Engineer: The target is a bacterial restriction endonuclease type IV Mrr domain-containing protein.

Target sequence: MGKGLEFQINQHNKRIRKELHKRLHAMDATEFEQFVGHRLLADLGFEDIEVTKRCKDGGIDVRGTLVVEEVIRIRMAVQVKKWKNNVGTETVQQVRGSLGTHEQGLIITTGDFSPRARAEAARPNAVPVALMNGEQLVAILADKQIGITRNSHDIFELVDADELADSSA

Starting minibinder: SDEREQLLRQLTVAVFESGDARQWEKFEQFGKAYSSADEDEESEELVEMGKSLLAEAEAAAAERQQ

This is the structural model for those sequences.
């Protein structure tokens, strides 16, 4: 395996993911909400997606149903934050307080979450709230080829000289 | 079935937090098993599959936090 080439490819891909991250930060907040709802969540299997046009910071921005194999149906209430700073505990509490019956929460941010926010989201005996930070968001976008395209090329490598000398043929 | 629903909620959180398309693919495979399972005869195997996936997804999420 060409380890020097592998390293350079990995570094290039890391730069591309970082560039995508910067572009997400630069999007208009309303445009970002539409992108998350109709590009990302739809690709992950959400149906009946509704992107609200009200206050961007006052509550749930996207609602929909995550459908897995046509029988698993999970109603999701999603708050979308285009922020560079850490999301705090108050946001997690607001999302949980805004959940309807049988809804599960998700917060997606271009930034990150404070340790206290993560602890609050995972608090025992409370409705769970999933947390997706900017790096996780970019990772899944890259894997789904949303904003990033994947190209493949053959890499030729020689076998060991011992394998060429193999007399089994 | 209440155990299955609790497991689904936990899996959903862990898969979103993994940021990893492989965990999503495994979640879809679990969904196939879930949709085709005879409720009485396969529930133990389905629960074990889900718990294994949950552990794997939580490990992936923990690595992402670095």
């Amino acid at each position: 395996m060409g380890k020097g080439l592998e390293f350079q490819i990995n570094q290039h891909n890391k730069r591309i993911r970082k560039e995508l991250h910067k572009r997400l930060h630069a999007m208009d907040a309303t445009e970002f909400e539409q992108f998350v709802g109709h590009r990302l969540l739809a690709d992950l299997g959400f149906e009946d997606i509704e992107v609200t046009k009200r206050c961007k910071d006052g509550g749930i921005d996207v609602r929909g149903t995550l459908v897995v194999e046509e029988v698993i149906r999970i109603r999701m209430a999603v708050q979308v934050k285009k922020w560079k700073n850490n999301v705090g505990t108050e946001t997690v509490q607001q999302v949980r307080g805004s959940l309807g019956t049988h809804e599960q929460g998700l917060i997606i941010t271009t930034g990150d979450f404070s340790p206290r926010a993560r602890a609050e989201a995972a608090r025992p005996n409370a409705v769970p709230v999933a947390l997706m930070n900017g790096e996780q968001l970019v990772a899944i976008l890259a894997d789904k080829q949303i904003g990033i395209t994947r190209n493949s090329h053959d890499i030729f490598e020689l076998v060991d000289a011992d394998e060429l000398a193999d007399s089994s043929a | 079935s209440d155990e299955r629903e609790q497991l689904l909620r936990q899996l959903t959180v862990a898969v979103f937090e993994s940021g990893d398309a492989r965990q999503w693919e495994k979640f879809e495979q679990f969904g196939k098993a879930y949709s085709s399972a005879d409720e009485d005869e396969e529930s133990e195997e389905l629960v074990e599959m889900g718990k294994s996936l949950l552990a794997e997804a939580e490990a992936a999420a923990a690595e992402r936090q670095q």

Analyst: All structures and binding effects discussed here are computed rather than measured.

Engineer: The first mutant is V13L + F16Y + D20N + A21V. In the binder's first helix, V13 touches target P128 and A130, and F16 rests against target F46, L66, M76 and L106. Binder D20 lies near the target's like-charged D143, to which binder A21 makes a backbone hydrogen bond. How does it fare?

Analyst: It ranks far worse than the start, with no reliable binding pose. A tyrosine hydroxyl may be costly in that hydrophobic patch, but any of the edits could be responsible.

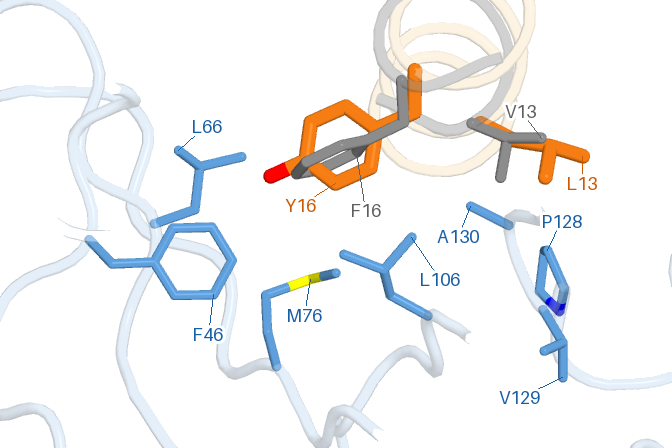
F16Y and V13L near target F46, L66, P128 and A130, with old side chains gray, new ones orange and target residues blue. The close-ups each come from a single predicted structure, whose polar contacts are dashed; the text goes by what most predictions agree on, which may be fewer bonds.

Engineer: What about E17K + A21K + S35A? Binder E17 touches target A130, hydrogen-bonds to the backbone of target L131, and bonds through its own backbone to target Q136. A21 meets target D143, and S35 target V71.

Analyst: Predicted affinity decreases sharply, and the binder's placement is uncertain. Lysine cannot accept a backbone hydrogen bond as glutamate's side chain can, which may contribute.

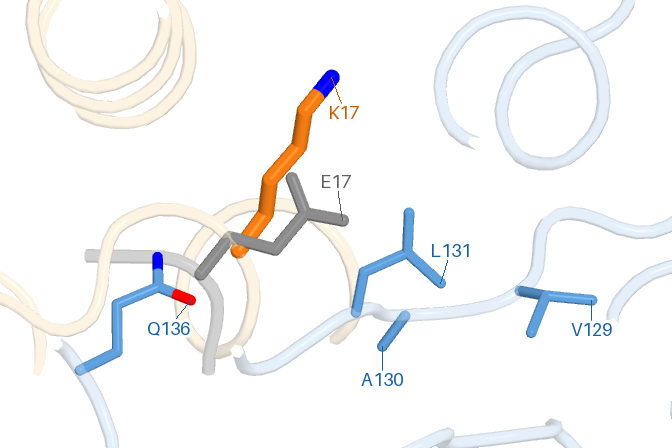
E17K beside target A130, L131 and Q136.

Engineer: E17R + Q65H replaces the same glutamate, plus a third-helix glutamine that touches target R118. What happens?

Analyst: This ranks lower than the start, without a dependable pose. Arginine would probably also forfeit the bond to target L131, though the histidine's effect isn't separated.

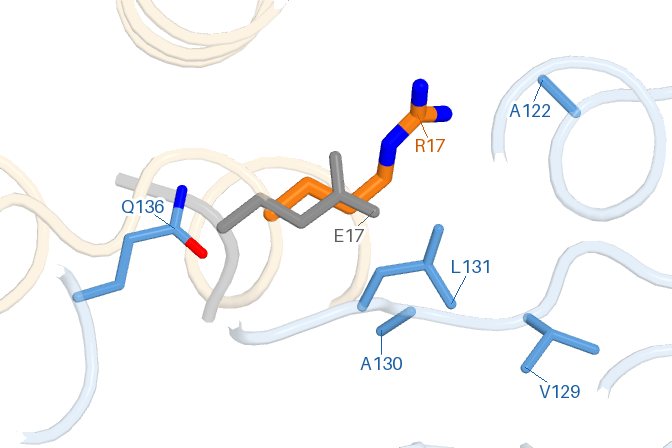
E17R near target A122, A130, L131 and Q136.

Engineer: And L8G + G19M + S35F? L8 leans on target I72, S35 on target V71, and the binder's loop residue G19 grazes target Q136, A139, I140 and D143.

Analyst: It is expected to be a much weaker binder, and no clear pose emerges. Glycine could loosen the first helix, or either larger side chain could crowd the interface.

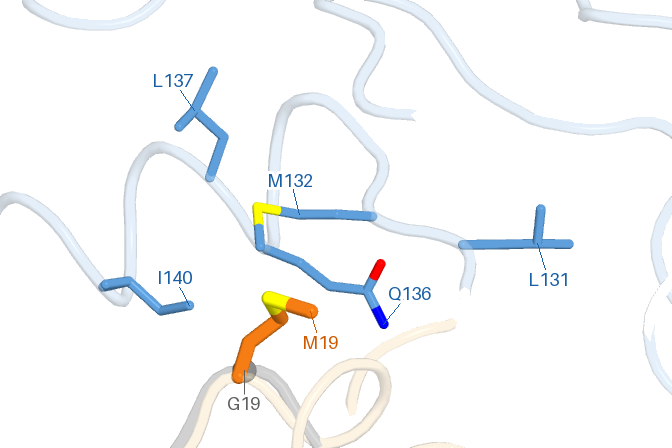
G19M near target M132, Q136 and I140.

Engineer: V13T + K32Y changes the valine on target P128 and A130 and a second-helix lysine against target E69. Where does it rank?

Analyst: About level with the start, which remains the current lead. T13 touches target A130 and hydrogen-bonds to Q104, while Y32 still meets target E69. Binder T12 loses target M76, among other shifts, so gains and losses may cancel.

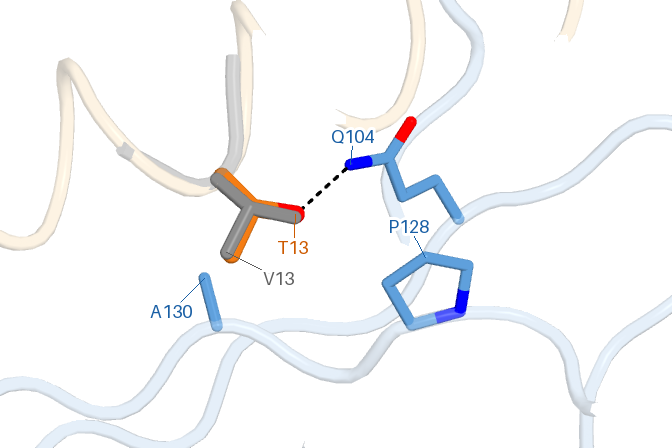
V13T with target Q104, P128 and A130.

Engineer: What does Q65R do alone, where glutamine touches target R118?

Analyst: Predicted affinity is essentially unchanged, so the edit isn't kept. R65 also lies against target R118, where repulsion between positive charges may offset any packing benefit.

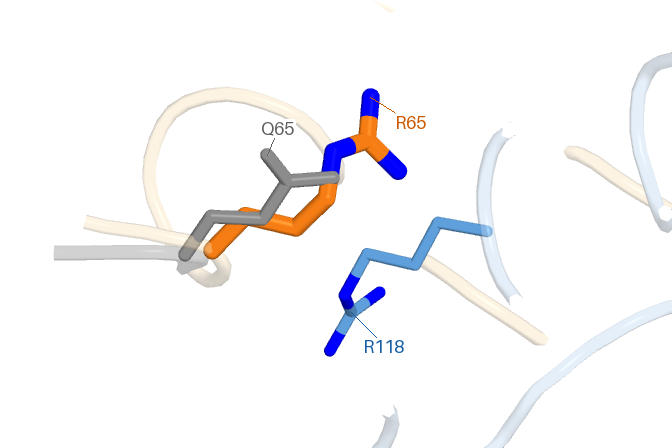
Q65R beside target R118.

Engineer: How about E17Y + A21Q, at the residues hydrogen-bonded to target L131 and D143, respectively?

Analyst: The mutant ranks worse than the start and cannot be placed reliably. That again suggests the binder's glutamate matters, although it hasn't been changed alone.

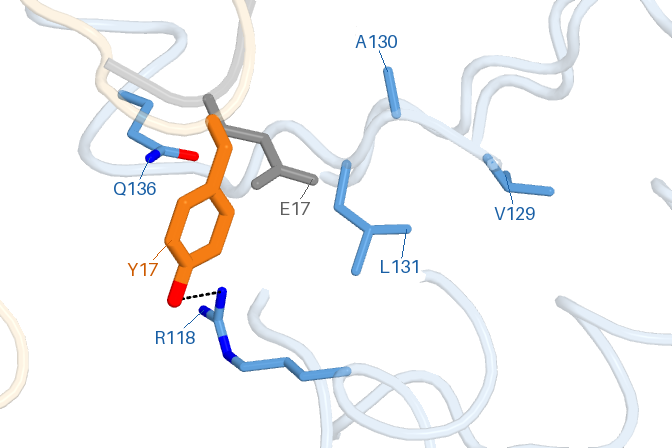
E17Y near target R118, A130, L131 and Q136.

Engineer: W24F changes a second-helix tryptophan resting on target L44 and L66. What is the result?

Analyst: Predicted affinity increases greatly, making this the current lead. F24 keeps target L44 and trades L66 for I140. The smaller, wholly nonpolar ring probably fits this hydrophobic patch better, even though binder V13 loses target P128 and binder F16 loses target M76.

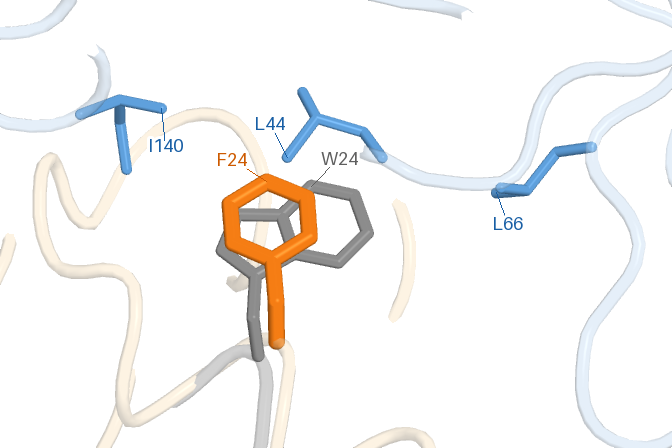
W24F among target L44, L66 and I140.

Engineer: With F24 in place, what about G31F? That second-helix glycine only brushes target V68, E69 and I72.

Analyst: It ranks far lower than the current lead, with no trustworthy pose. The helix likely passes too close to the target here to admit a phenyl ring.

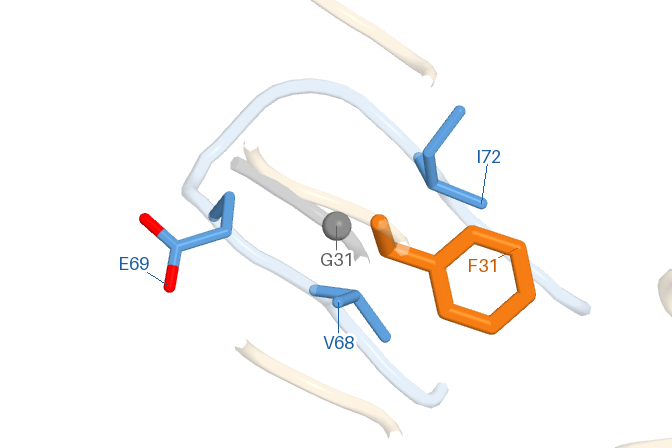
G31F facing target V68, E69 and I72.

Engineer: Consider T12I + V13E + F16Y + E17M. On the target, T12 touches I74 and M76, V13 touches A130, F16 meets F46, L66, L106 and M132, and E17 bonds to L131.

Analyst: A much weaker binder is expected, and its pose is unresolved. Polar groups entering hydrophobic contacts and the loss of glutamate's hydrogen bond are both plausible causes.

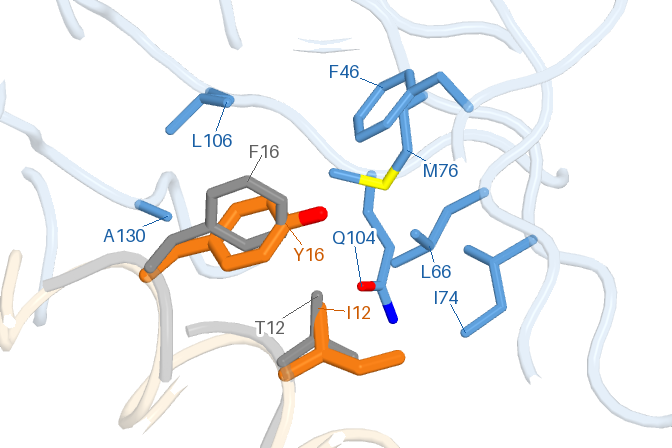
F16Y and T12I near target F46, L66, I74 and M76.

Engineer: And V13L + S35D, where valine contacts target A130 and serine contacts target V71?

Analyst: That ranks far worse than the current lead. L13 touches target P128 and A130, and D35 still meets target V71, so the contacts don't explain the drop. Holding a charge against a hydrophobic valine is one possible cost.

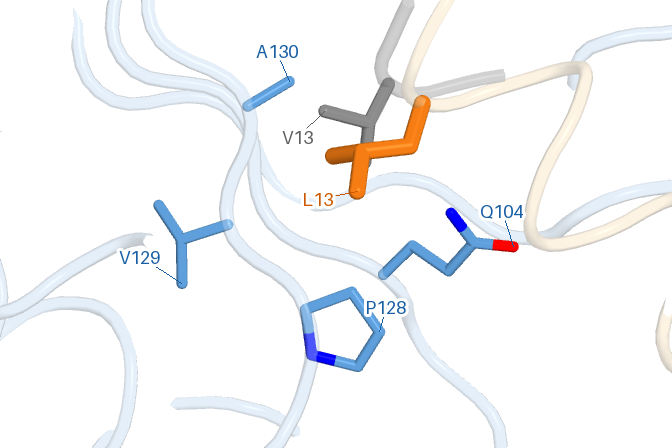
V13L near target Q104, P128 and A130.

Engineer: What comes of R9A + E28G + G31A? R9 lies against target Q104 and P128, E28 is near the target's like-charged E69, and G31 skims target V68, E69 and I72.

Analyst: It ranks higher, and all three edits join the current lead. A31 nestles against target V68 and I72, while A9 and G28 make little contact. A methyl group may fill a gap too tight for phenylalanine, and removing E28 may relieve repulsion, but their shares are unknown.

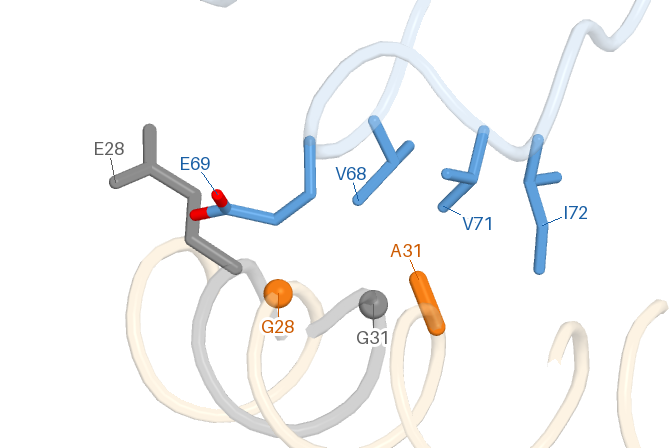
G31A and E28G opposite target V68, E69, V71 and I72.

Engineer: Next is A21T + F27W + A31S + K32E, all in the second helix. On the target, A21 contacts D143, F27 contacts V68, A31 contacts V68 and I72, and K32 contacts E69.

Analyst: Predicted affinity decreases steeply, leaving no credible pose. E32 could repel target E69, serine may suit the nonpolar gap poorly, and threonine or tryptophan could be too bulky.

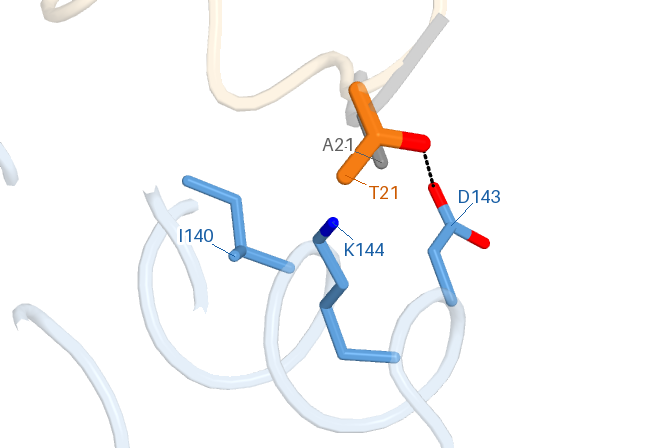
A21T near target I140, D143 and K144.

Engineer: How does G19A + K32R + S35G + Q65R compare? G19 sits loosely by target Q136, K32 touches target E69, and S35 touches target V71. Q65 now has no consistent partner.

Analyst: It is expected to be a stronger binder and becomes the current lead. A19 rests on target Q136, and R32 forms a salt bridge with target E69. G35 hardly reaches target V71, R65 meets target R118, and binder A9 gains a backbone hydrogen bond to target Q104. The salt bridge and loop packing are plausible contributors, since Q65R alone made little difference earlier.

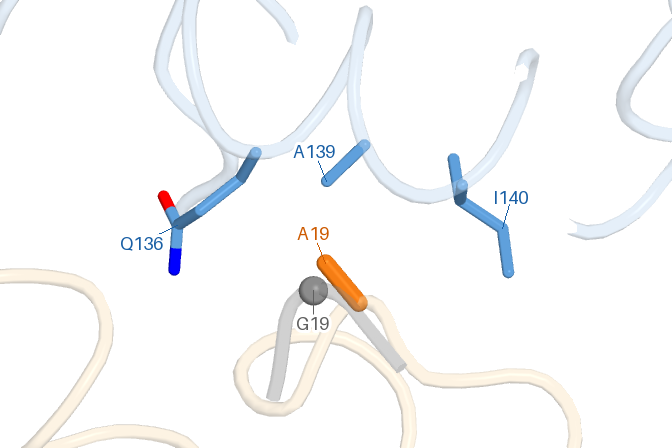
G19A beside target Q136, A139 and I140.

Engineer: What about F30Y, at a second-helix ring lying on target I72?

Analyst: The ranking hardly moves, so F30 stays. Tyrosine keeps the same contact, suggesting that the ring does the work and the hydroxyl is merely tolerated.

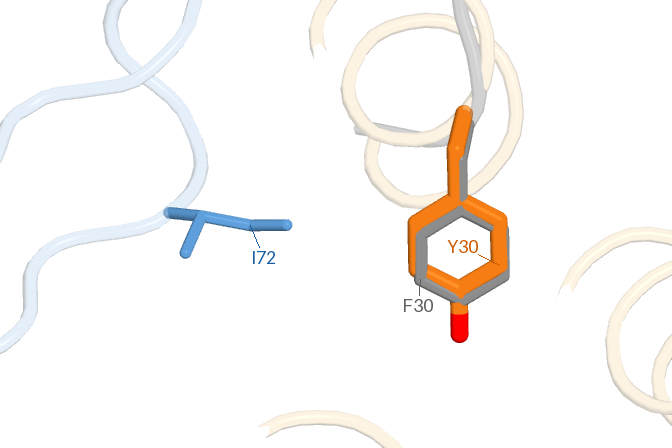
F30Y against target I72.

Engineer: And F16L + Q23I? F16 sits against target F46, L66, L106 and M132, while binder Q23 has no lasting target contact.

Analyst: This ranks better, and both edits enter the current lead. L16 touches target F46 and A130, and I23 still lacks a partner. Binder F27 gains target I72, R64 gains a salt bridge to target D143, and R65 a backbone hydrogen bond to target N133, while binder A9 and T12 lose contacts. Leucine may let the binder settle differently, though isoleucine could act indirectly.

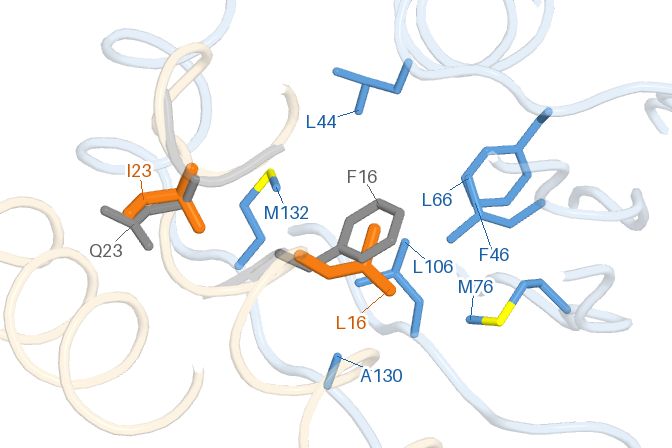
F16L and Q23I with target L44, F46, L66 and A130.

Engineer: F27H changes the ring that now spans target V68 and I72. How does it do?

Analyst: Predicted affinity decreases relative to the current lead. H27 retains target V68 but not I72, binder L16 loses target F46, and binder A21 loses its hydrogen bond to target D143. A smaller, more polar ring probably covers this hydrophobic surface less well.

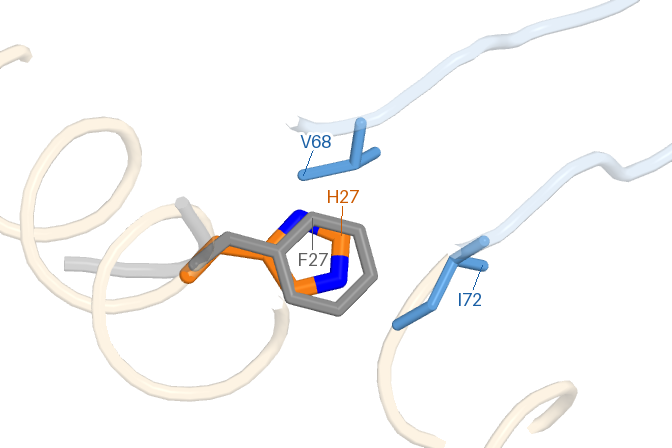
F27H beside target V68 and I72.

Engineer: And F27P, replacing that same phenylalanine on target V68 and I72?

Analyst: It ranks far lower than the current lead, with no convincing pose. Proline removes the aromatic surface and probably distorts the second helix.

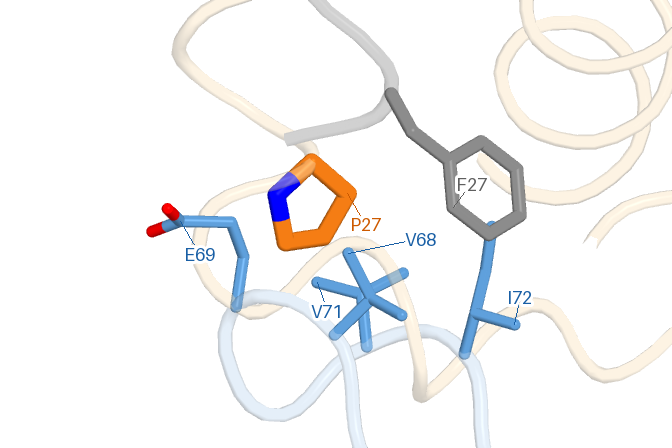
F27P overlaid on the earlier design's pose, near target V68, E69, V71 and I72.

Engineer: Which design is best overall?

Analyst: The one carrying R9A + F16L + G19A + Q23I + W24F + E28G + G31A + K32R + S35G + Q65R. It ranks far better than the start, and its interface is predicted with confidence.

Final sequence: SDEREQLLAQLTVAVLESADARIFEKFGQFARAYGSADEDEESEELVEMGKSLLAEAEAAAAERRQ

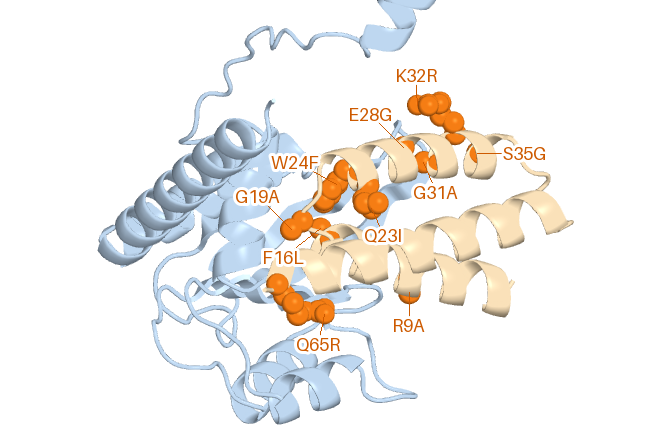
The whole final complex, with the target pale blue, the binder pale orange and side chains that differ from the start as orange spheres.

Engineer: So what does this target want from a binder?

Analyst: The predictions favor well-sized hydrophobic side chains. The clearest case is binder F24 against target L44 and I140. Binder F27 covers target V68 and I72, with binder L8, F30 and Y34 also gathered around I72, and a small alanine fits at binder position 31. Along the first helix, T12 meets target I74, V13 meets target P128 and A130, and L16 meets target F46.

Around that core, they favor keeping binder E17 for the backbone of target L131, alanines at 19 and 21 beside target Q136 and D143, and arginines at 32 and 64 opposite target E69 and D143. Much of this rests on grouped edits or modelled contacts alone.

Single edits argue against a bulky ring at binder position 31 and against histidine or proline at 27. With less certainty, the predictions also disfavor replacing E17, enlarging A21, or placing leucine at 13, tyrosine at 16 or acidic side chains near target E69 and V71.